Student: A tryptophan stands out on one strand of this site. What surrounds it?

Tutor: Nonpolar side chains, charged residues and short loops, all belonging to a DUF3224 domain-containing protein from Alteromonadales. The structures here are predictions, and every effect on binding comes from computation rather than experiment.

Student: The target is: MEHQGSFSIQKWDEDVLTERGEGVKTTQAIIKQAYEGAMAGGSEVAFLMSYQSSAQAVFTGFESFVGAINGLRGSVTFQHSGRFDNGIASSEFVSIPASTTGELSGKHITGRFTSGEAGIARYEISVSS

The starting nanobody, numbered straight along its chain, is: QVKLEESGGGSVQAGGSLRLSCAASGHTSGIYTMGWFRQVPGKEREGVARIKRAFGYTWYADSVRDRFTISQDNAKNTVYLQMNSLKLEDTAIYYCTLSSSPNIFDEDAFDVWGQGTQVTVSS

Computed backbone of the complex, before any changes:
Amino acid sequence: MEHQGSFSIQKWDEDVLTERGEGVKTTQAIIKQAYEGAMAGGSEVAFLMSYQSSAQAVFTGFESFVGAINGLRGSVTFQHSGRFDNGIASSEFVSIPASTTGELSGKHITGRFTSGEAGIARYEISVSS
Amino acid sequence: QVKLEESGGGSVQAGGSLRLSCAASGHTSGIYTMGWFRQVPGKEREGVARIKRAFGYTWYADSVRDRFTISQDNAKNTVYLQMNSLKLEDTAIYYCTLSSSPNIFDEDAFDVWGQGTQVTVSS
């Protein structure tokens, strides 16, 4: 059973919601991602970003995934809690109960990712019932 | 206050390569996006490539896609433009620029500009 893979960012739209001094902003980001590995498919992410500077932020939000996880087809919504620090983003995420469909119904999924260079992130997941 | 130092321009034959560098110094905590624009004499300045500091998301003009690569070294506050397979139409003054907007498409927020560096491609 595969537990890891990568995703790449296909599109990133981001709007400023509030500004408080230099480099301190809150924003809404809408991001499209493509997955390979244990997860295969695509997702759309909505994050609220809280930048303390252009190099440091925390973020939270939801990811709507459609595709296959370990060959099981369906959809699921993940809730994220993450951070960005000097070019590296990381997040922990968990499936929202009752958001799974298809062959993913009844599955519980947790995971984490760390972004690297070139807009590619590596993730690890754990799937249980 | 931010200062930009550009380097790497010059003359090259068509099909060749050049790498531009732009180092930012000073107060950089409010800079979210970095990019390159170019201007051919007698024409309007056009965007070439942009990179979002967060997550490394990039954009390229159609005319340079797959030939040019923008990259960054956030520890050095430096952005690079690797230009491969250069064509005669790539001849221009290339300007490094910085933006205070996390929206890579907000052109009005590009308000810090380098002095420009000439790239000349000959046949």

What happens when the binder gets Y32L in CDR1 and F55R in CDR2?

Tutor: The modelled interaction gets much weaker, with no reliable pose. Y32 lay against target G23, K25, Y51 and S54, and F55 against target I9, W12, F59 and A89. Losing either ring could matter, and arginine's charge seems ill suited to that greasy patch.

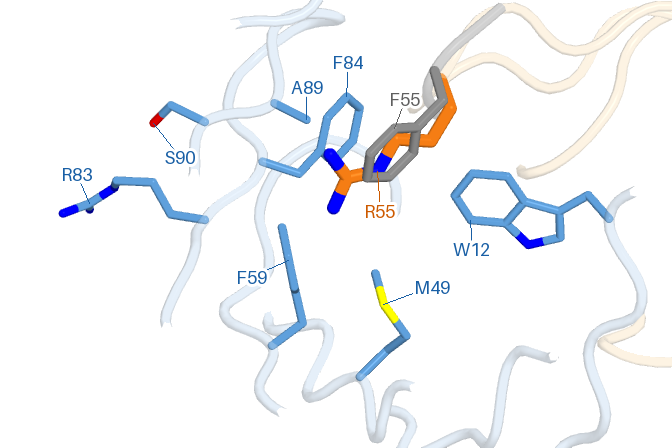
F55R, laid onto the earlier pose near target W12, F59 and A89, with the old side chain gray, the new one orange and target residues blue. Each close-up shows one of several predicted models, with close polar atoms joined by dashes; some don't hold up in repeat predictions, and the text doesn't count them.

Student: What about A54M in CDR2?

Tutor: It is predicted to stabilize the complex. Alanine reached only target F84, while methionine also meets W12, M49, Y51 and F59, and binder F55 gains target G119 and A121. The long, flexible side chain probably fills a hydrophobic hollow. This mutant becomes the working design.

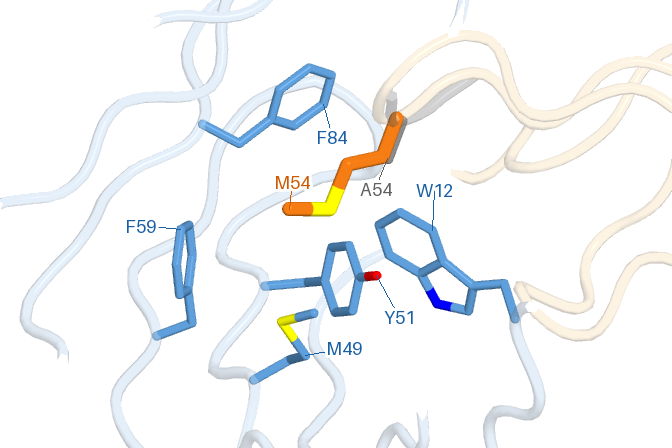
A54M with target W12, M49, Y51, F59 and F84.

Student: And P102G in CDR3?

Tutor: That is predicted to be severely damaging. Proline rested on target E14, V16 and K25, and with glycine the binder has no dependable placement. Removing the ring probably costs both packing and loop stiffness.

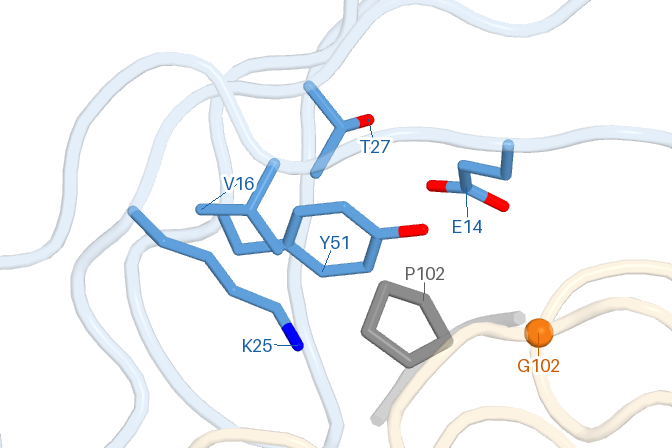
P102G with target E14, V16 and K25.

Student: Suppose P102K is paired with K52V in CDR2.

Tutor: The pair is expected to hurt badly, leaving the pose uncertain. Binder K52 lay on target W12 and formed a salt bridge with E14, which valine cannot do. Lysine at 102 may also be repelled by target K25.

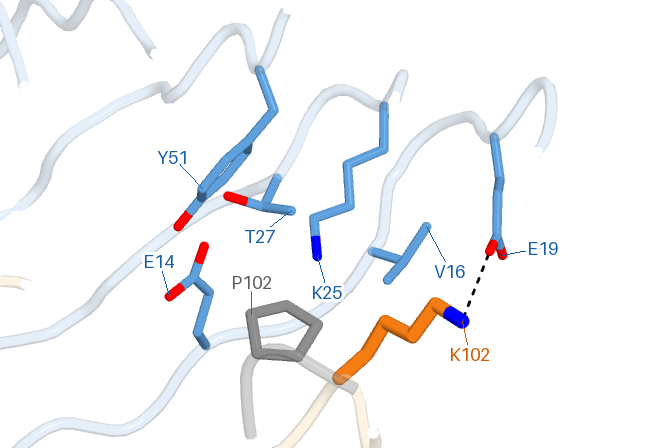
P102K with target E14, V16 and K25.

Student: How does P102N fare with H27R in CDR1?

Tutor: The modelled interaction gets weaker. Arginine replaces histidine's hydrogen bond to target E22 with a salt bridge. Asparagine hydrogen-bonds to target K25 and Y51 but gives up proline's contact with V16. The new polar contacts may not repay that lost packing, though either mutation could be responsible.

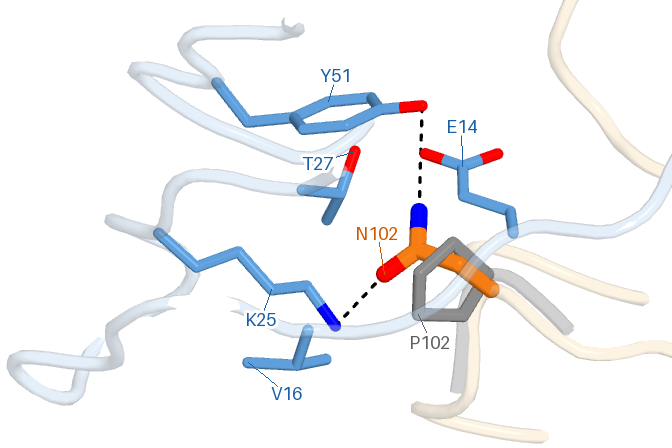
P102N with target E14, V16, K25 and Y51.

Student: What do S29P and Y32A do in CDR1?

Tutor: They are predicted to destabilize the complex greatly, and no credible pose emerges. Binder S29 made backbone hydrogen bonds with target S54, which proline, lacking an amide hydrogen, could disturb. Alanine cannot cover target K25 and Y51 as tyrosine did.

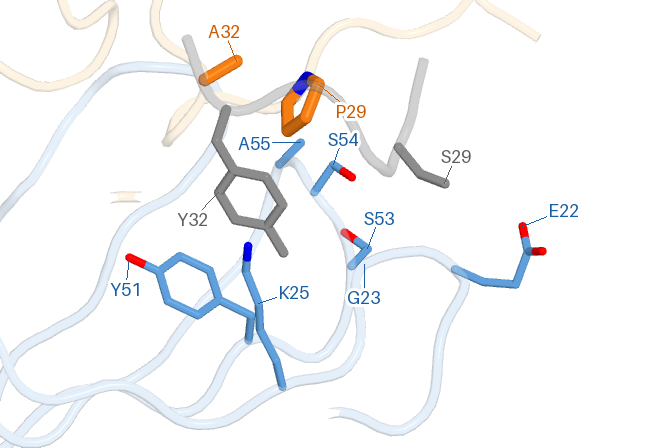
Y32A and S29P with target G23, K25, Y51 and S54.

Student: And I31N with Y32H, in the same loop?

Tutor: Together they are expected to help, and both enter the working design. Binder residue 31 keeps its backbone bond to target S54. Histidine still lies against target Y51 and S54, but hydrogen-bonds to K25 in place of G23. Elsewhere, binder R53 gains target A55 and F84, while binder M54 loses Y51 and F55 loses G119. A smaller polar ring may fit well here, but neither mutation is isolated.

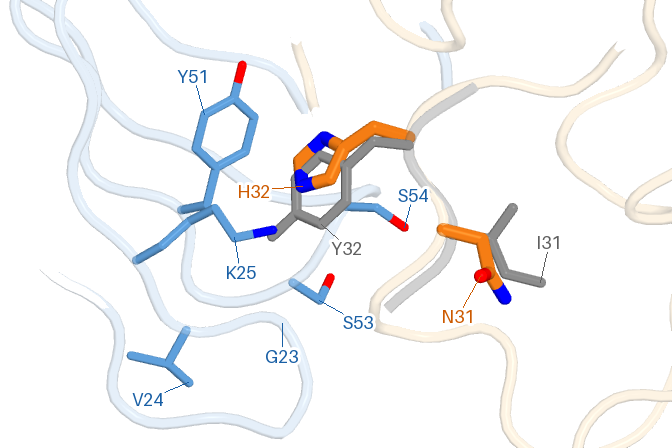
Y32H and I31N with target G23, K25, Y51 and S54.

Student: What follows from T28I in CDR1 plus M54T?

Tutor: A far weaker modelled interaction, without a trustworthy pose. Binder T28 bonded to target S54 through its backbone, which isoleucine could in principle preserve. Short, polar threonine seems unable to match methionine's reach to target W12, M49, F59 and F84, though both changes remain suspects.

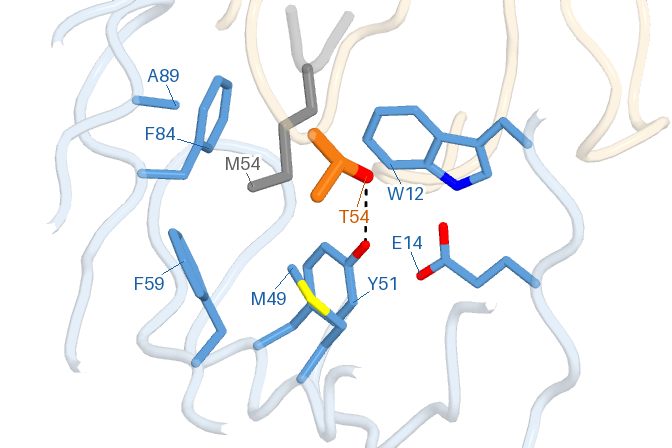
M54T with target W12, M49, F59 and F84.

Student: How about K52L with P102K?

Tutor: This mutant is predicted to be very damaging, again with no settled pose. Leucine might cover target W12 but cannot pair with E14, and the proline against target E14 and V16 is gone. Since lysine at 102 always comes with a change at 52, their effects cannot be separated.

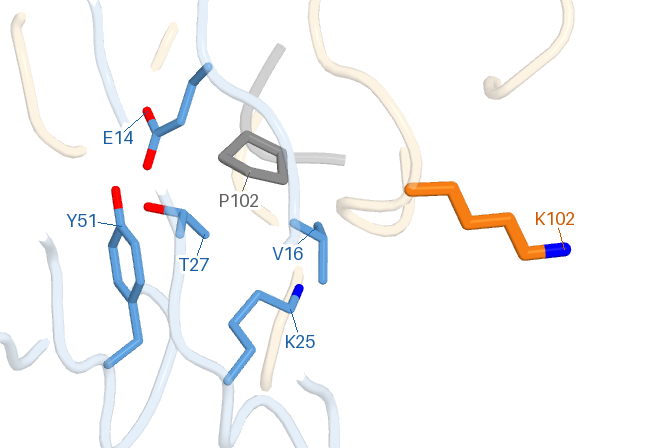
P102K, laid onto the earlier pose, with target E14, V16 and K25.

Student: What of H32N with F105V in CDR3?

Tutor: They are expected to hurt a great deal, and the placement becomes unreliable. Binder F105 only grazed target W12 and D13, although it may support its own loop. Asparagine might mimic histidine's bond to target K25, but offers no ring to set against Y51.

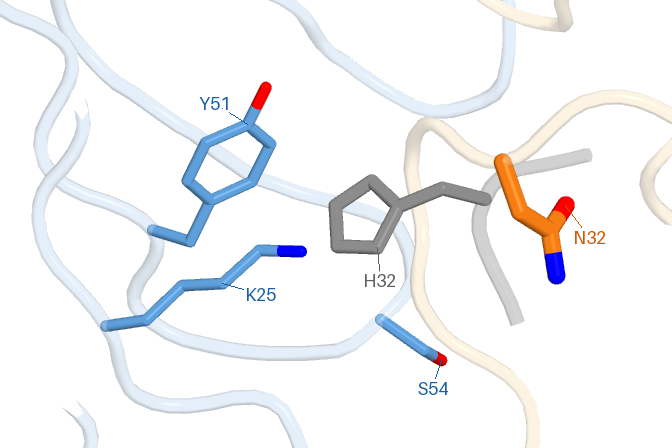
H32N with target K25, Y51 and S54.

Student: And H32L with N103Q in CDR3?

Tutor: The complex is predicted to be strongly destabilized, with no convincing pose. Leucine cannot hydrogen-bond to target K25, while binder N103 merely brushed target W12, E14 and D15. Every nonaromatic replacement at 32 so far fares poorly, which suggests a ring matters, though each has a companion mutation.

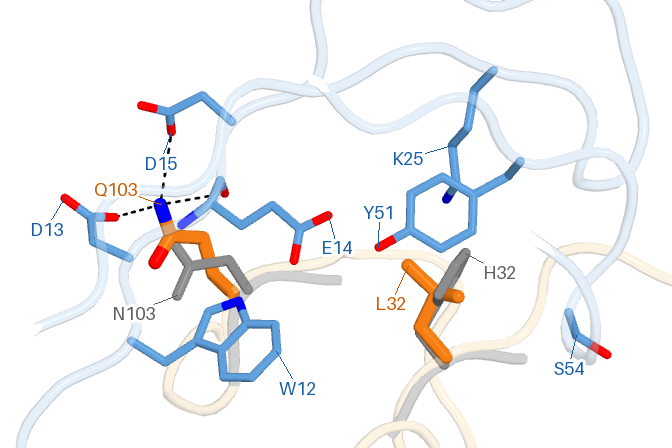
H32L and N103Q with target W12, E14, D15, K25 and Y51.

Student: What happens with G30S and N31Y in CDR1?

Tutor: The modelled interaction gets stronger, and the working design takes both. Glycine scarcely met the target, whereas serine hydrogen-bonds to the backbone of target G23. Tyrosine keeps the backbone bond to target S54. The added bond is a plausible reason, but tyrosine may contribute too.

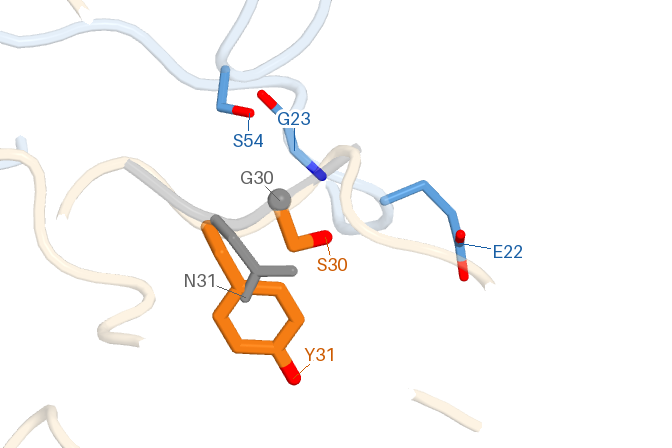
G30S and N31Y with target E22, G23 and S54.

Student: Suppose S30G is combined with Y57R in CDR2.

Tutor: That is expected to hurt severely, leaving no clear pose. The serine bond to target G23 goes, as does the ring lying on target I9, K11 and W12. Earlier designs held a pose with glycine at 30, so I suspect the arginine, whose charge would sit near target K11.

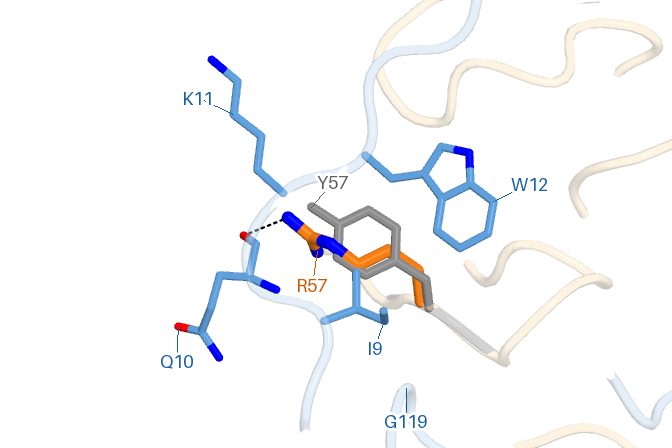
Y57R with target I9, K11 and W12.

Student: What does R53Y do in CDR2?

Tutor: It is predicted to be tolerated, with no real gain, so arginine stays. In the working design arginine touches target S54. Tyrosine adds target A55, F84 and G87, and binder F105 picks up target K11. The contacts don't explain why this brings no benefit.

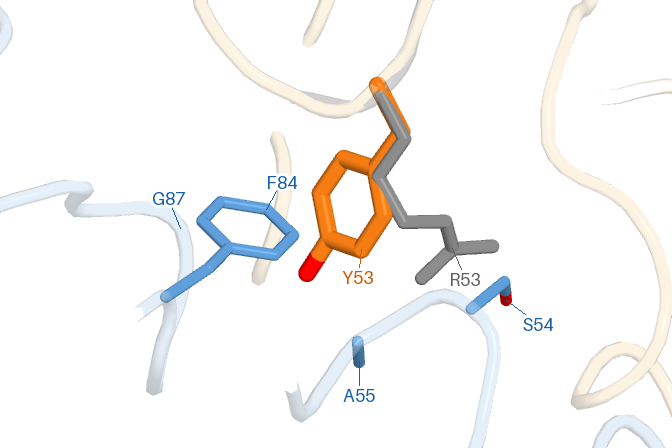
R53Y with target S54, A55, F84 and G87.

Student: And Y57F with N103R?

Tutor: They are predicted to destabilize the complex. Phenylalanine keeps target I9 and W12 but trades K11 for Q10. Arginine retains the bond that N103 now makes to target E14's backbone and adds a salt bridge with D15. An exposed salt bridge may be worth little, and tyrosine's hydroxyl may matter, but the cause is unresolved.

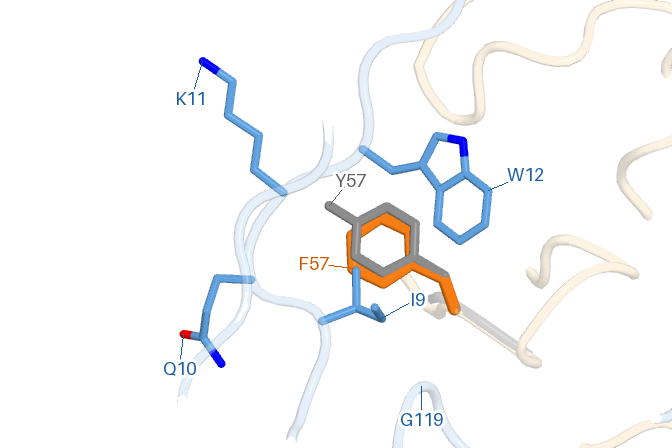
Y57F with target I9, Q10, K11 and W12.

Student: How does Y31G do alongside F55Y?

Tutor: The modelled interaction gets much weaker. By now binder F55 nestles among target F7, I9, W12, A89, F113, S115 and G119. Tyrosine keeps most of that, and glycine still bonds to target S54, but binder S30 loses its hydrogen bond to target G23 and binder G56 its bond to G119. Glycine may loosen CDR1, or the hydroxyl may sit poorly in a largely nonpolar pocket.

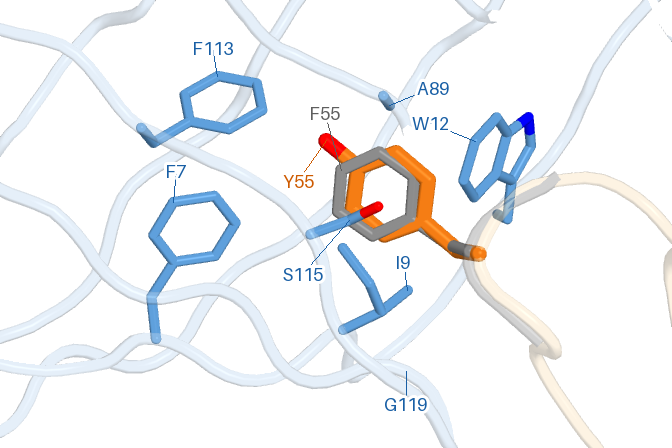
F55Y with target F7, I9, W12, A89, F113 and G119.

Student: What about S100W in CDR3?

Tutor: The predicted interaction is essentially unchanged, and serine is kept. Both residues bond to target K25 through their backbone, and the large ring finds no partner, so it probably points away.

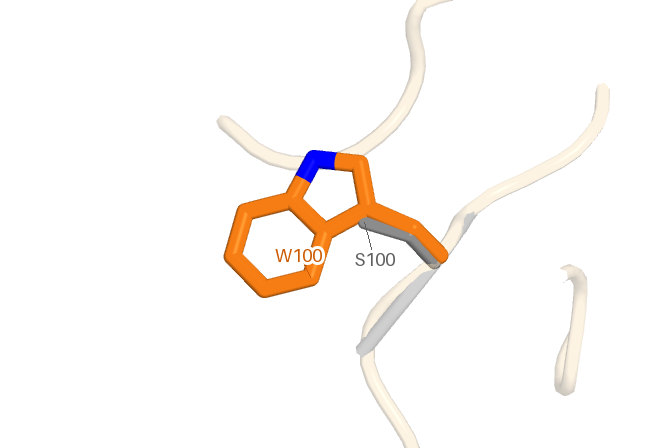
S100W, with no target residue near enough to be drawn.

Student: And Y31V with R53K?

Tutor: They are expected to make little difference and are not carried forward. Valine preserves the backbone bond to target S54, as every residue tried at 31 does. Lysine hydrogen-bonds to that serine and reaches target A55 and F84. Both positions seem accommodating.

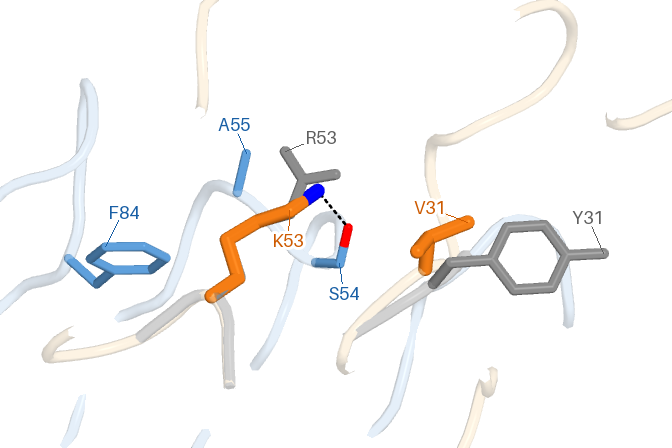
R53K and Y31V with target S54, A55 and F84.

Student: Which design comes out best overall?

Tutor: The one carrying G30S, I31Y, Y32H and A54M. It has a confidently modelled interface and is predicted to bind far more strongly than the start.

Its sequence is: QVKLEESGGGSVQAGGSLRLSCAASGHTSSYHTMGWFRQVPGKEREGVARIKRMFGYTWYADSVRDRFTISQDNAKNTVYLQMNSLKLEDTAIYYCTLSSSPNIFDEDAFDVWGQGTQVTVSS

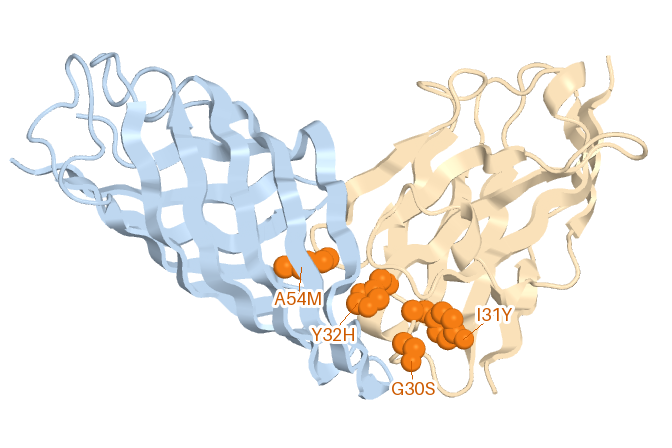
The whole final complex, with the target pale blue, the binder pale orange and side chains that differ from the start as orange spheres.

Student: So what does this target want from a binder?

Tutor: The predictions favor nonpolar packing around target W12: a long hydrophobic side chain such as methionine at binder 54, phenylalanine at 55 and tyrosine at 57. They also favor lysine at binder 52, paired with target E14, and proline at 102, against target E14 and V16.

In CDR1, they favor backbone hydrogen bonds to target S54, serine at 30 reaching target G23, and a ring such as histidine at 32 beside target K25 and Y51. Binder positions 53 and 100 allow variety, as does 31, though glycine there is doubtful.

They disfavor replacing the proline and, on the less certain evidence of paired mutations, putting arginine at 55 or 57, or removing the ring at 32 or the charge at 52. Extra contacts or salt bridges alone do not ensure a stronger predicted interaction.